# A helical minibinder on the helices and strands of an adenylate cyclase

A lone tryptophan, set on a strand beside a run of aliphatic side chains, distinguished this site on an adenylate cyclase from Percomorphaceae fishes. A 73-residue, three-helix minibinder lay across it and the neighbouring helices.

Target sequence, possibly a single domain: DPRHFHQWLTDPAAQSDRSSEVWITRGQQEDPSGHGGAEQRLEATARLDFLWRLQARKEVEDMKELREHNECLLLNILPAHVAQHFLERDRNNELYSQSYERVGVLFASLPGFSKFYEQKELIHQHVECLRLLNHIITGFDELMDECYFQEVEKIKTIGSSYMAASGLSPDRQVRAFSPSCEDAWSHLTELVLFALAMQEILKHINTHTGNSFQLRVGIAHGPVIAGVIGATKPQYDIWGTTVNLASRMESTGVSGRIQVPQTTSCILVERGFLRQLRGSIYIKGISERHGKVRHRVSSVNYGIM

Starting binder: SSSPRYSQEDLEELINLTIRIYQYLISQIDDPEDKERLSELFVRVIYALIDSNQEELVRILEEARKFVREVLS

Computed backbone of the complex, before any changes:
Amino acid sequence: DPRHFHQWLTDPAAQSDRSSEVWITRGQQEDPSGHGGAEQRLEATARLDFLWRLQARKEVEDMKELREHNECLLLNILPAHVAQHFLERDRNNELYSQSYERVGVLFASLPGFSKFYEQKELIHQHVECLRLLNHIITGFDELMDECYFQEVEKIKTIGSSYMAASGLSPDRQVRAFSPSCEDAWSHLTELVLFALAMQEILKHINTHTGNSFQLRVGIAHGPVIAGVIGATKPQYDIWGTTVNLASRMESTGVSGRIQVPQTTSCILVERGFLRQLRGSIYIKGISERHGKVRHRVSSVNYGIM
Amino acid sequence: SSSPRYSQEDLEELINLTIRIYQYLISQIDDPEDKERLSELFVRVIYALIDSNQEELVRILEEARKFVREVLS
């Protein structure tokens, strides 16, 4: 059955099982001489090698077609005459986005705040919850003004979650090689220290308000794309798989702790931080071969220096 | 995060093109409410690209195309 070849090519487990079935079904009845069996195995080996090469070429072509298809869809938003000039001109509207290779990204949340809000809403005190949240966020924003966190920038708040990044300065764009790992990673150290300072601010607010919220923090580092979107109030934002990874570290983390992936933890250990392995956490993704990517992540547990 | 169906380079180029198109369109629109709508649509495009969610991407891009055609007609 020719349809089994396509499924067989895309699934390694099915390939080991089904390649034998396909060849046997097609050739079983043809040669009583015995030589046909050896010849059929040689043809099967040659067919398998050819099919693997074809599949690799098809996968590369499919990726190119997807990119080109999505480019066309994007350009179709424009009127046709504008799109034509958009394509024809290599006009120098320099960069609408900027790429950074080693940005630290932080997400911090207050687990249990939503439940706290709902409980206060039942007694008509939810406005006070919003004032408390604003007080907490303001405390974090004021921390940004400290001279120790000059590489840390607030990106945005999302409900009760706080997003910050480090290393977005012009000096850290694609630039000359730094001869020292300490210079190359000082922004990541600052971001972790910022997270620790946020936890201390929260402890102070808890004491004065009679609450016991704990901050759940996720940090990752890696490439990002930065740009501005927003009509009324331009919003500087960052995008990329690093952002998703940091968010995932936060959402799968532990209240009161900072969770980081292994690659980030290795850098932090070199910088004097202590870590504790949490184990492997599945992160949803797609591999080029099977539509899924599995990542291992580490949690980092800190002693204050 | 989604597994990359795009190479990192392709994702960056698609996002850069998205922002280029956005900046052109925002300069052609005067109504603040239309500007806000465009901005919301384009943020959704960026996230659909990052998440490799092709179904959502196609949906959002068609929505954006219709909106732009109405506003700039």

All structures, and every gain or loss in binding, were computed predictions that no experiment checked.

Binder helix 1 spanned the site, helix 2 covered the target's Trp239 and Ile229, and helix 3 followed the target from Leu66 to Leu78. Each round made substitutions in the working design, the best binder up to that point.

## Helix 1 and the strand edge

Round 1 combined E12K and Y24W, and the modelled interface was essentially unchanged. The binder's Trp24 added target Pro79 and Phe86 to the tyrosine's contacts, while Lys12 let go of target Ile225. Gain and loss may have cancelled, and neither substitution was kept.

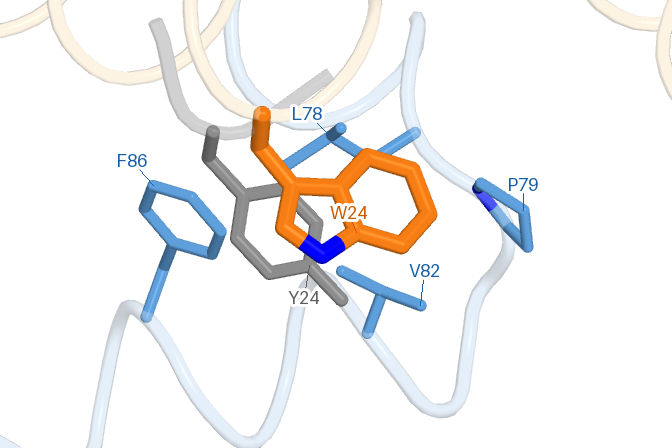
Y24W beside target Leu78, Pro79, Val82 and Phe86, with the old side chain gray, the new one orange and target residues blue. Here and below, any dashes link polar atoms that lie close in one sampled model; the discussion ignores those that don't recur across predictions.

With S3H and Q23H in round 2, the modelled interface improved, and both entered the working design. Binder position 3 had no lasting contact before or after. The new His23, like the glutamine, rested on target Tyr96 and hydrogen-bonded to the Val228 backbone, so the contacts left the gain unexplained.

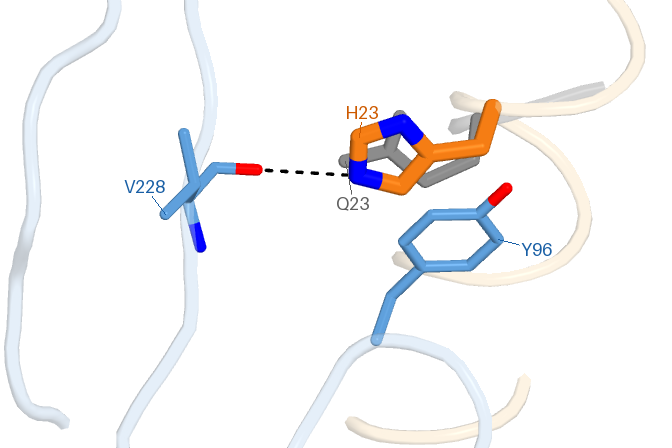
Q23H beside target Tyr96 and Val228.

Round 3 introduced R20E, D51L and A64K, and the modelled interface deteriorated sharply. The variant could not be placed reliably and was discarded. The binder's Arg20 had lain against target Phe86, Asp90 and Asn93, its Asp51 near Asn244, and its Ala64 against Ile77. A glutamate facing Asp90 might be repelled, or a lysine crowded at Ile77, but neither was tested alone.

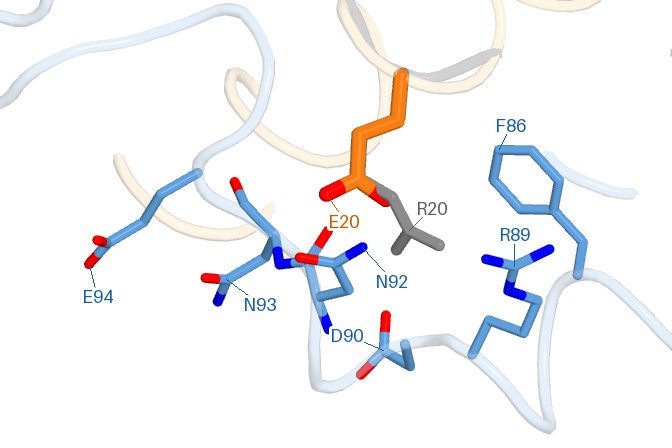
R20E laid onto the earlier design's pose, near target Phe86, Arg89, Asp90 and Asn93.

Y22F, S27E and I50V improved the modelled interface greatly in round 4, and all were kept. The binder's Phe22 gave up the tyrosine's hydrogen bond to the target Gly230 backbone but lay against both Ile229 and Gly230. Its Val50 retained target Gly240 while leaving Trp239 and Asn244, and position 27 stayed free. This surface may suit less polarity or less bulk, though no single substitution could be credited.

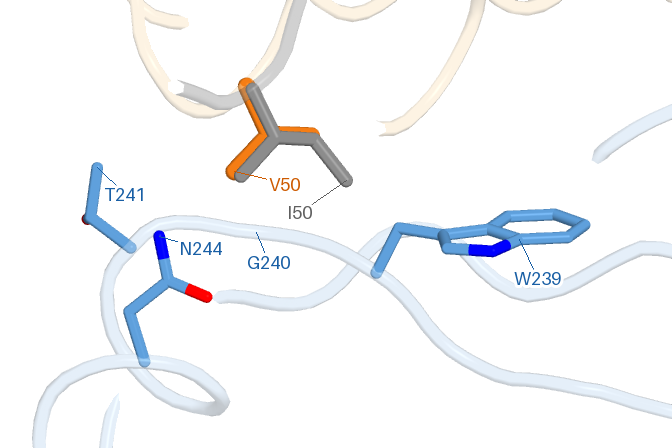
I50V beside target Trp239, Gly240, Thr241 and Asn244.

## The hydrophobic patches

In round 5, L61I and R65L made the modelled interface deteriorate and were dropped. The binder's Ile61 kept the leucine's target partners, Leu73, Leu74 and Ile77, while Leu65 held target Ile77 but lost Asn76. Farther away, a salt bridge from binder Arg20 to target Asp90 disappeared, which may have contributed.

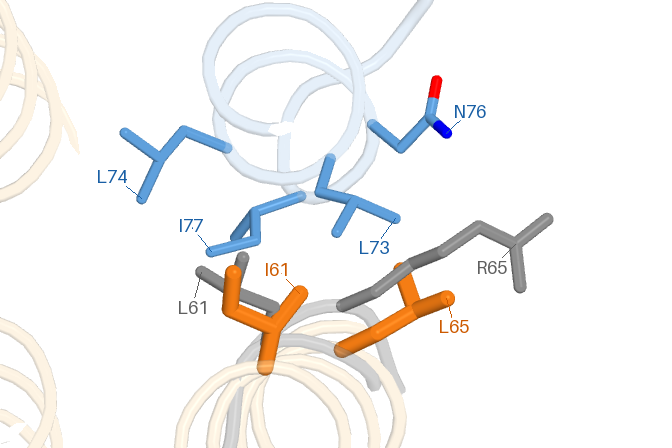
L61I and R65L beside target Leu73, Leu74, Asn76 and Ile77.

Round 6 tried Y24H, I46V and L57M; the modelled interface deteriorated. The binder's smaller His24 kept target Phe86 but lost Val82 and His85, and its Met57 only grazed target Asn70. Binder Val46 gained target Ile229, yet Ile19 and Phe22 lost target Trp239 and Ile229, respectively. Looser packing was a plausible cause, and the set was rejected.

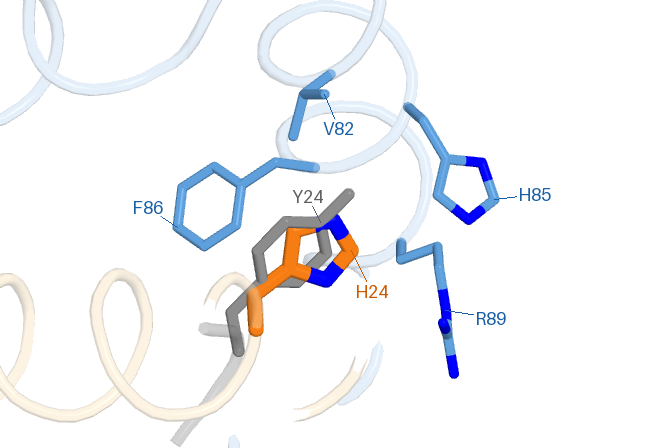
Y24H beside target Val82, His85, Phe86 and Arg89.

L11I stood alone in round 7, and the modelled interface deteriorated. The binder's leucine had rested on target Ile225, which isoleucine scarcely reached, and the bridge from binder Arg20 to target Asp90 was again lost. Branching nearer the backbone probably fitted less well, so leucine stayed.

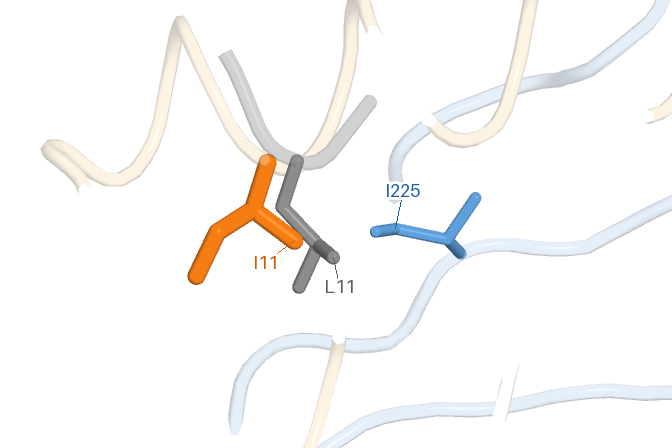
L11I beside target Ile225.

Round 8 paired L25V with L61Q and left the modelled interface about level, so neither was adopted. The binder's shorter Val25 drew back from target Leu78. Its Gln61 lost target Leu74 but hydrogen-bonded to the Leu73 backbone, perhaps in compensation.

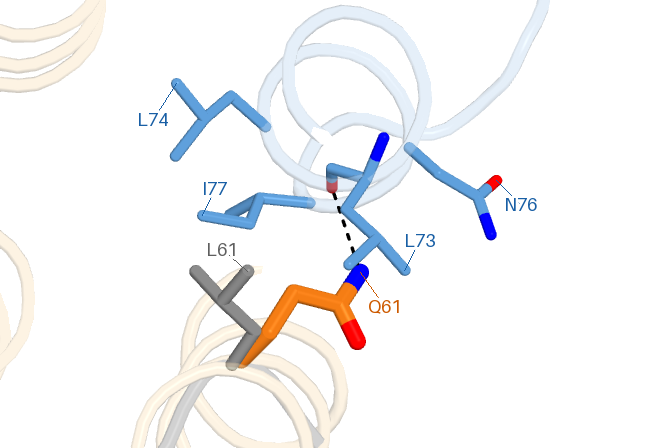
L61Q beside target Leu73, Leu74, Asn76 and Ile77.

After F22Q and I26L in round 9, the modelled interface deteriorated severely, and the pair was abandoned. No dependable binding arrangement emerged. The binder's Phe22 had covered target Ile229 and Gly230, whereas its Ile26 had only brushed Ala231, making the exchange of a ring for a polar amide the likelier cause.

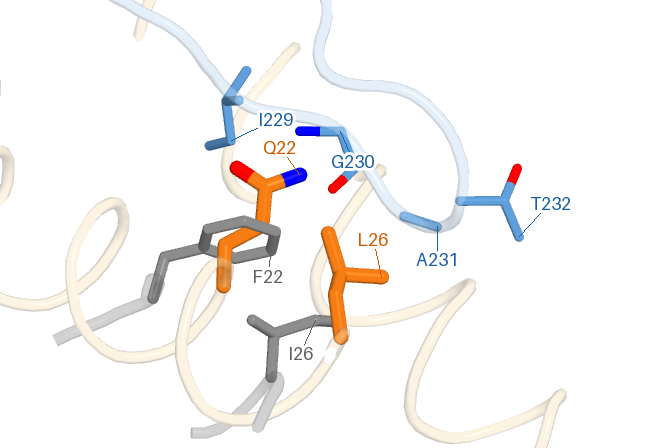
F22Q and I26L laid onto the earlier design's pose, near target Ile229, Gly230 and Ala231.

## Charged side chains at the rim

Round 10 brought E12A and E13R, which improved the modelled interface and joined the working design. The binder's Glu13 had formed a salt bridge with target Arg67 while sitting near the like-charged Glu71. Arginine reversed this, bridging to Glu71 and lying against Arg67 despite their shared charge. Binder Ala12 kept target Ile225 but gave up a hydrogen bond to Ser99. Shedding negative charge may have helped, although the two effects were not separated.

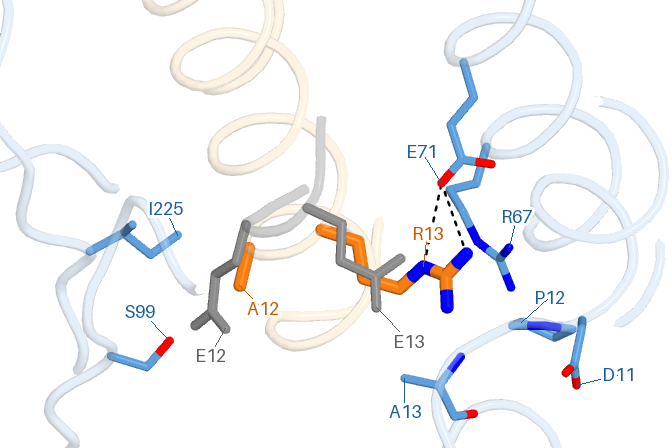
E13R and E12A with target Arg67, Glu71, Ser99 and Ile225.

V45T and R65S made little difference to the modelled interface in round 11 and were not retained. Binder position 45 skimmed target Leu74 either way. Ser65 largely withdrew from target Asn76 and Ile77, suggesting that the arginine's packing was dispensable.

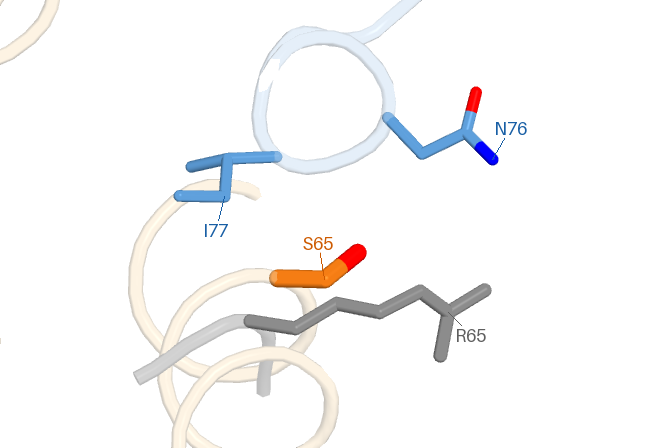
R65S beside target Asn76 and Ile77.

With E9A in round 12, the modelled interface held steady. Neither side chain engaged the target consistently, and the binder kept Glu9.

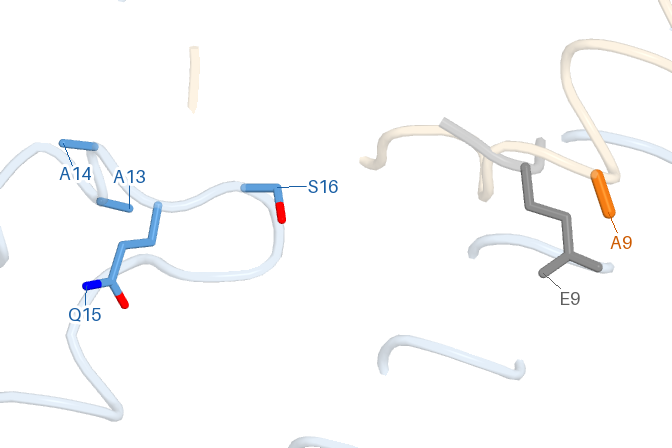
E9A with target Ala13, Ala14, Gln15 and Ser16.

## The middle of helix 1

Round 13 tested I19L, and the modelled interface improved. The binder's isoleucine had touched target Tyr96 and Trp239; leucine kept both and also reached Ser97 and Ile229. Moving the branch outward apparently filled this recess better, and Leu19 was carried forward.

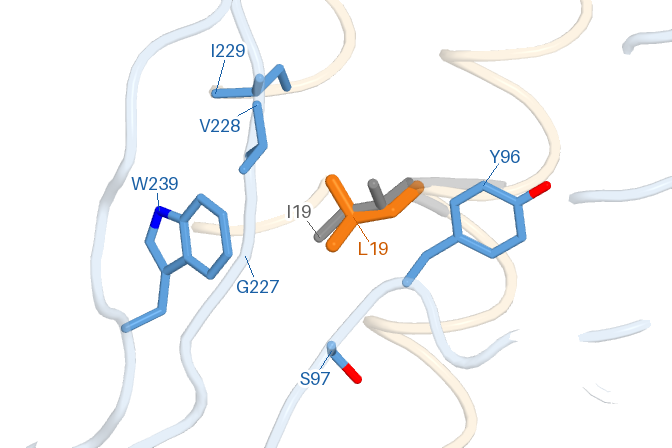
I19L among target Tyr96, Ser97, Ile229 and Trp239.

Under N16S, I21T and R69Q in round 14, the modelled interface deteriorated drastically, with no credible placement, and the working design stood. The binder's Asn16 had hydrogen-bonded to target Tyr96 and Ser97, and its Arg69 to the backbone of target Asn76 and Leu78. Its Ile21 had nestled among target Leu74, Leu75, Leu78 and Phe86. Shorter side chains might miss those bonds, and threonine would put a hydroxyl in an oily pocket, but the blame could not be apportioned.

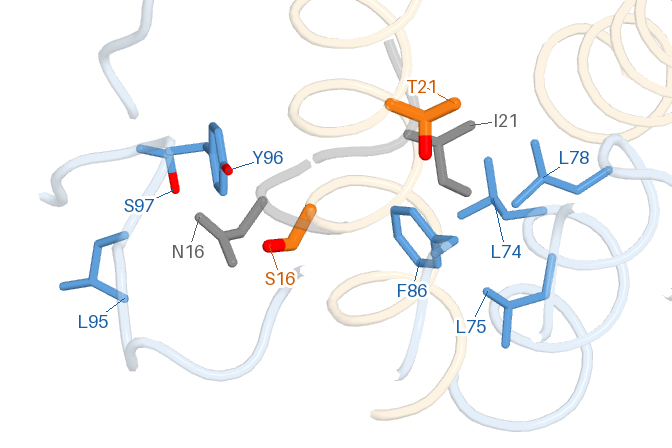
I21T and N16S laid onto the earlier design's pose, near target Leu74, Leu75, Leu78, Phe86, Tyr96 and Ser97.

## Around the target's Leu66 and Asn70

K35E and Q54P, in round 15, caused the modelled interface to deteriorate and were set aside. The binder's Glu35 barely reached target Ala231, which its Glu36 and Ser39 also lost. Proline removed the hydrogen bond from binder Gln54 to target Asn70 and may have disturbed helix 3.

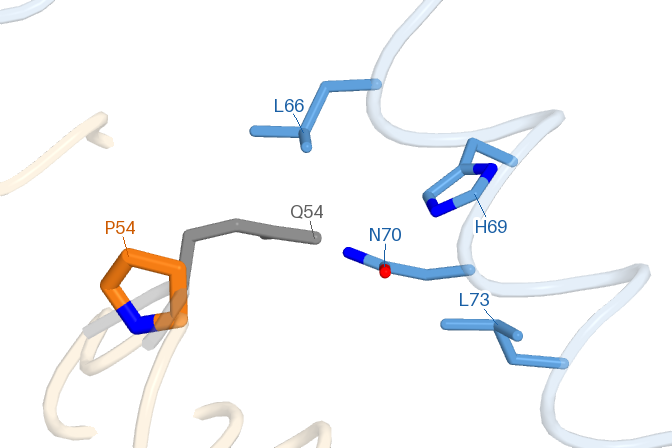
Q54P beside target Leu66, His69, Asn70 and Leu73.

Round 16, R5I, left the modelled interface much as it was. The binder's loop arginine had leaned on target Leu66, whereas isoleucine only brushed Met63. That packing seemed to matter little, and arginine remained.

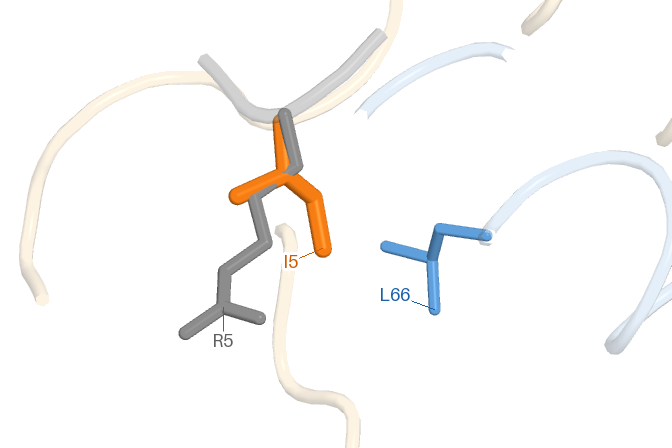
R5I beside target Leu66.

S1T, S7A and L14I produced no appreciable change in the modelled interface in round 17 and were not taken up. The binder's Thr1 and Ala7 made no stable contacts. Its Ile14 added target Leu74 to Arg67, Asn70 and Glu71, while other contacts came and went, possibly offsetting the gain.

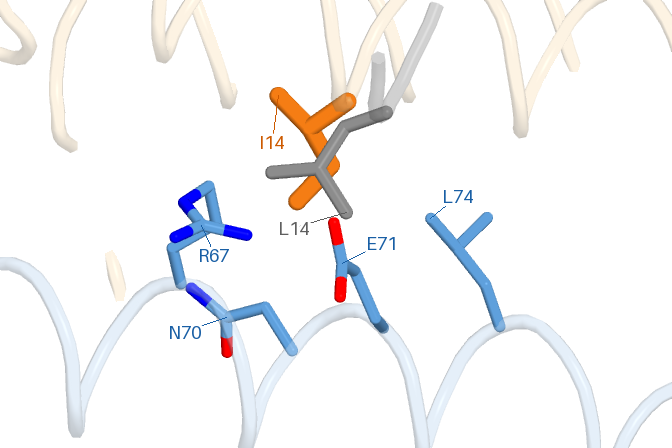
L14I beside target Arg67, Asn70, Glu71 and Leu74.

## The whole interface

The best design was the one from round 13, carrying S3H, E12A, E13R, I19L, Y22F, Q23H, S27E and I50V. Its interface was confidently modelled and greatly improved over the start.

Final binder: SSHPRYSQEDLARLINLTLRIFHYLIEQIDDPEDKERLSELFVRVIYALVDSNQEELVRILEEARKFVREVLS

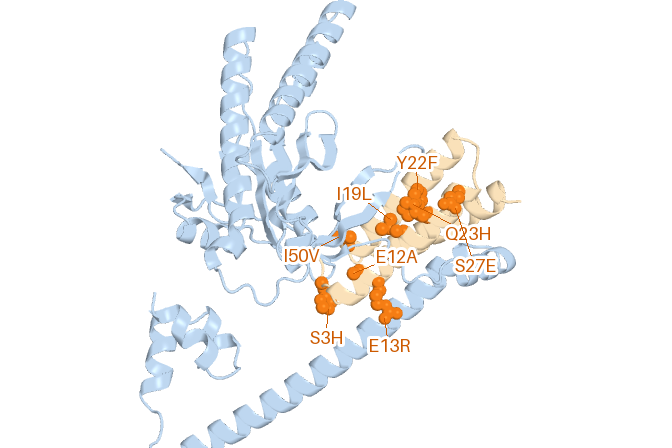
The final complex, with the target pale blue, the binder pale orange and side chains that differ from the start as orange spheres.

The predictions favored a closely shaped hydrophobic face on binder helix 1: leucine at 11 against target Ile225, leucine at 19 between target Tyr96 and Trp239, isoleucine at 21 in the leucine-rich pocket, and large aromatic rings at 22 and 24. Only the two leucine preferences were isolated, each over isoleucine.

Around that face, the favored binder had Asn16, His23 and Arg69 bonding to target backbone, Gln54 bonding to target Asn70, and arginines at 13 and 20 facing target Glu71 and Asp90. Small nonpolar side chains served at 12 and 50, while positions 5 and 9 tolerated the changes tried. On the less certain evidence of grouped substitutions, the predictions argued against polar residues at 21 or 22, an acid at 20, shortened hydrogen bonders at 16 and 69, and proline at 54.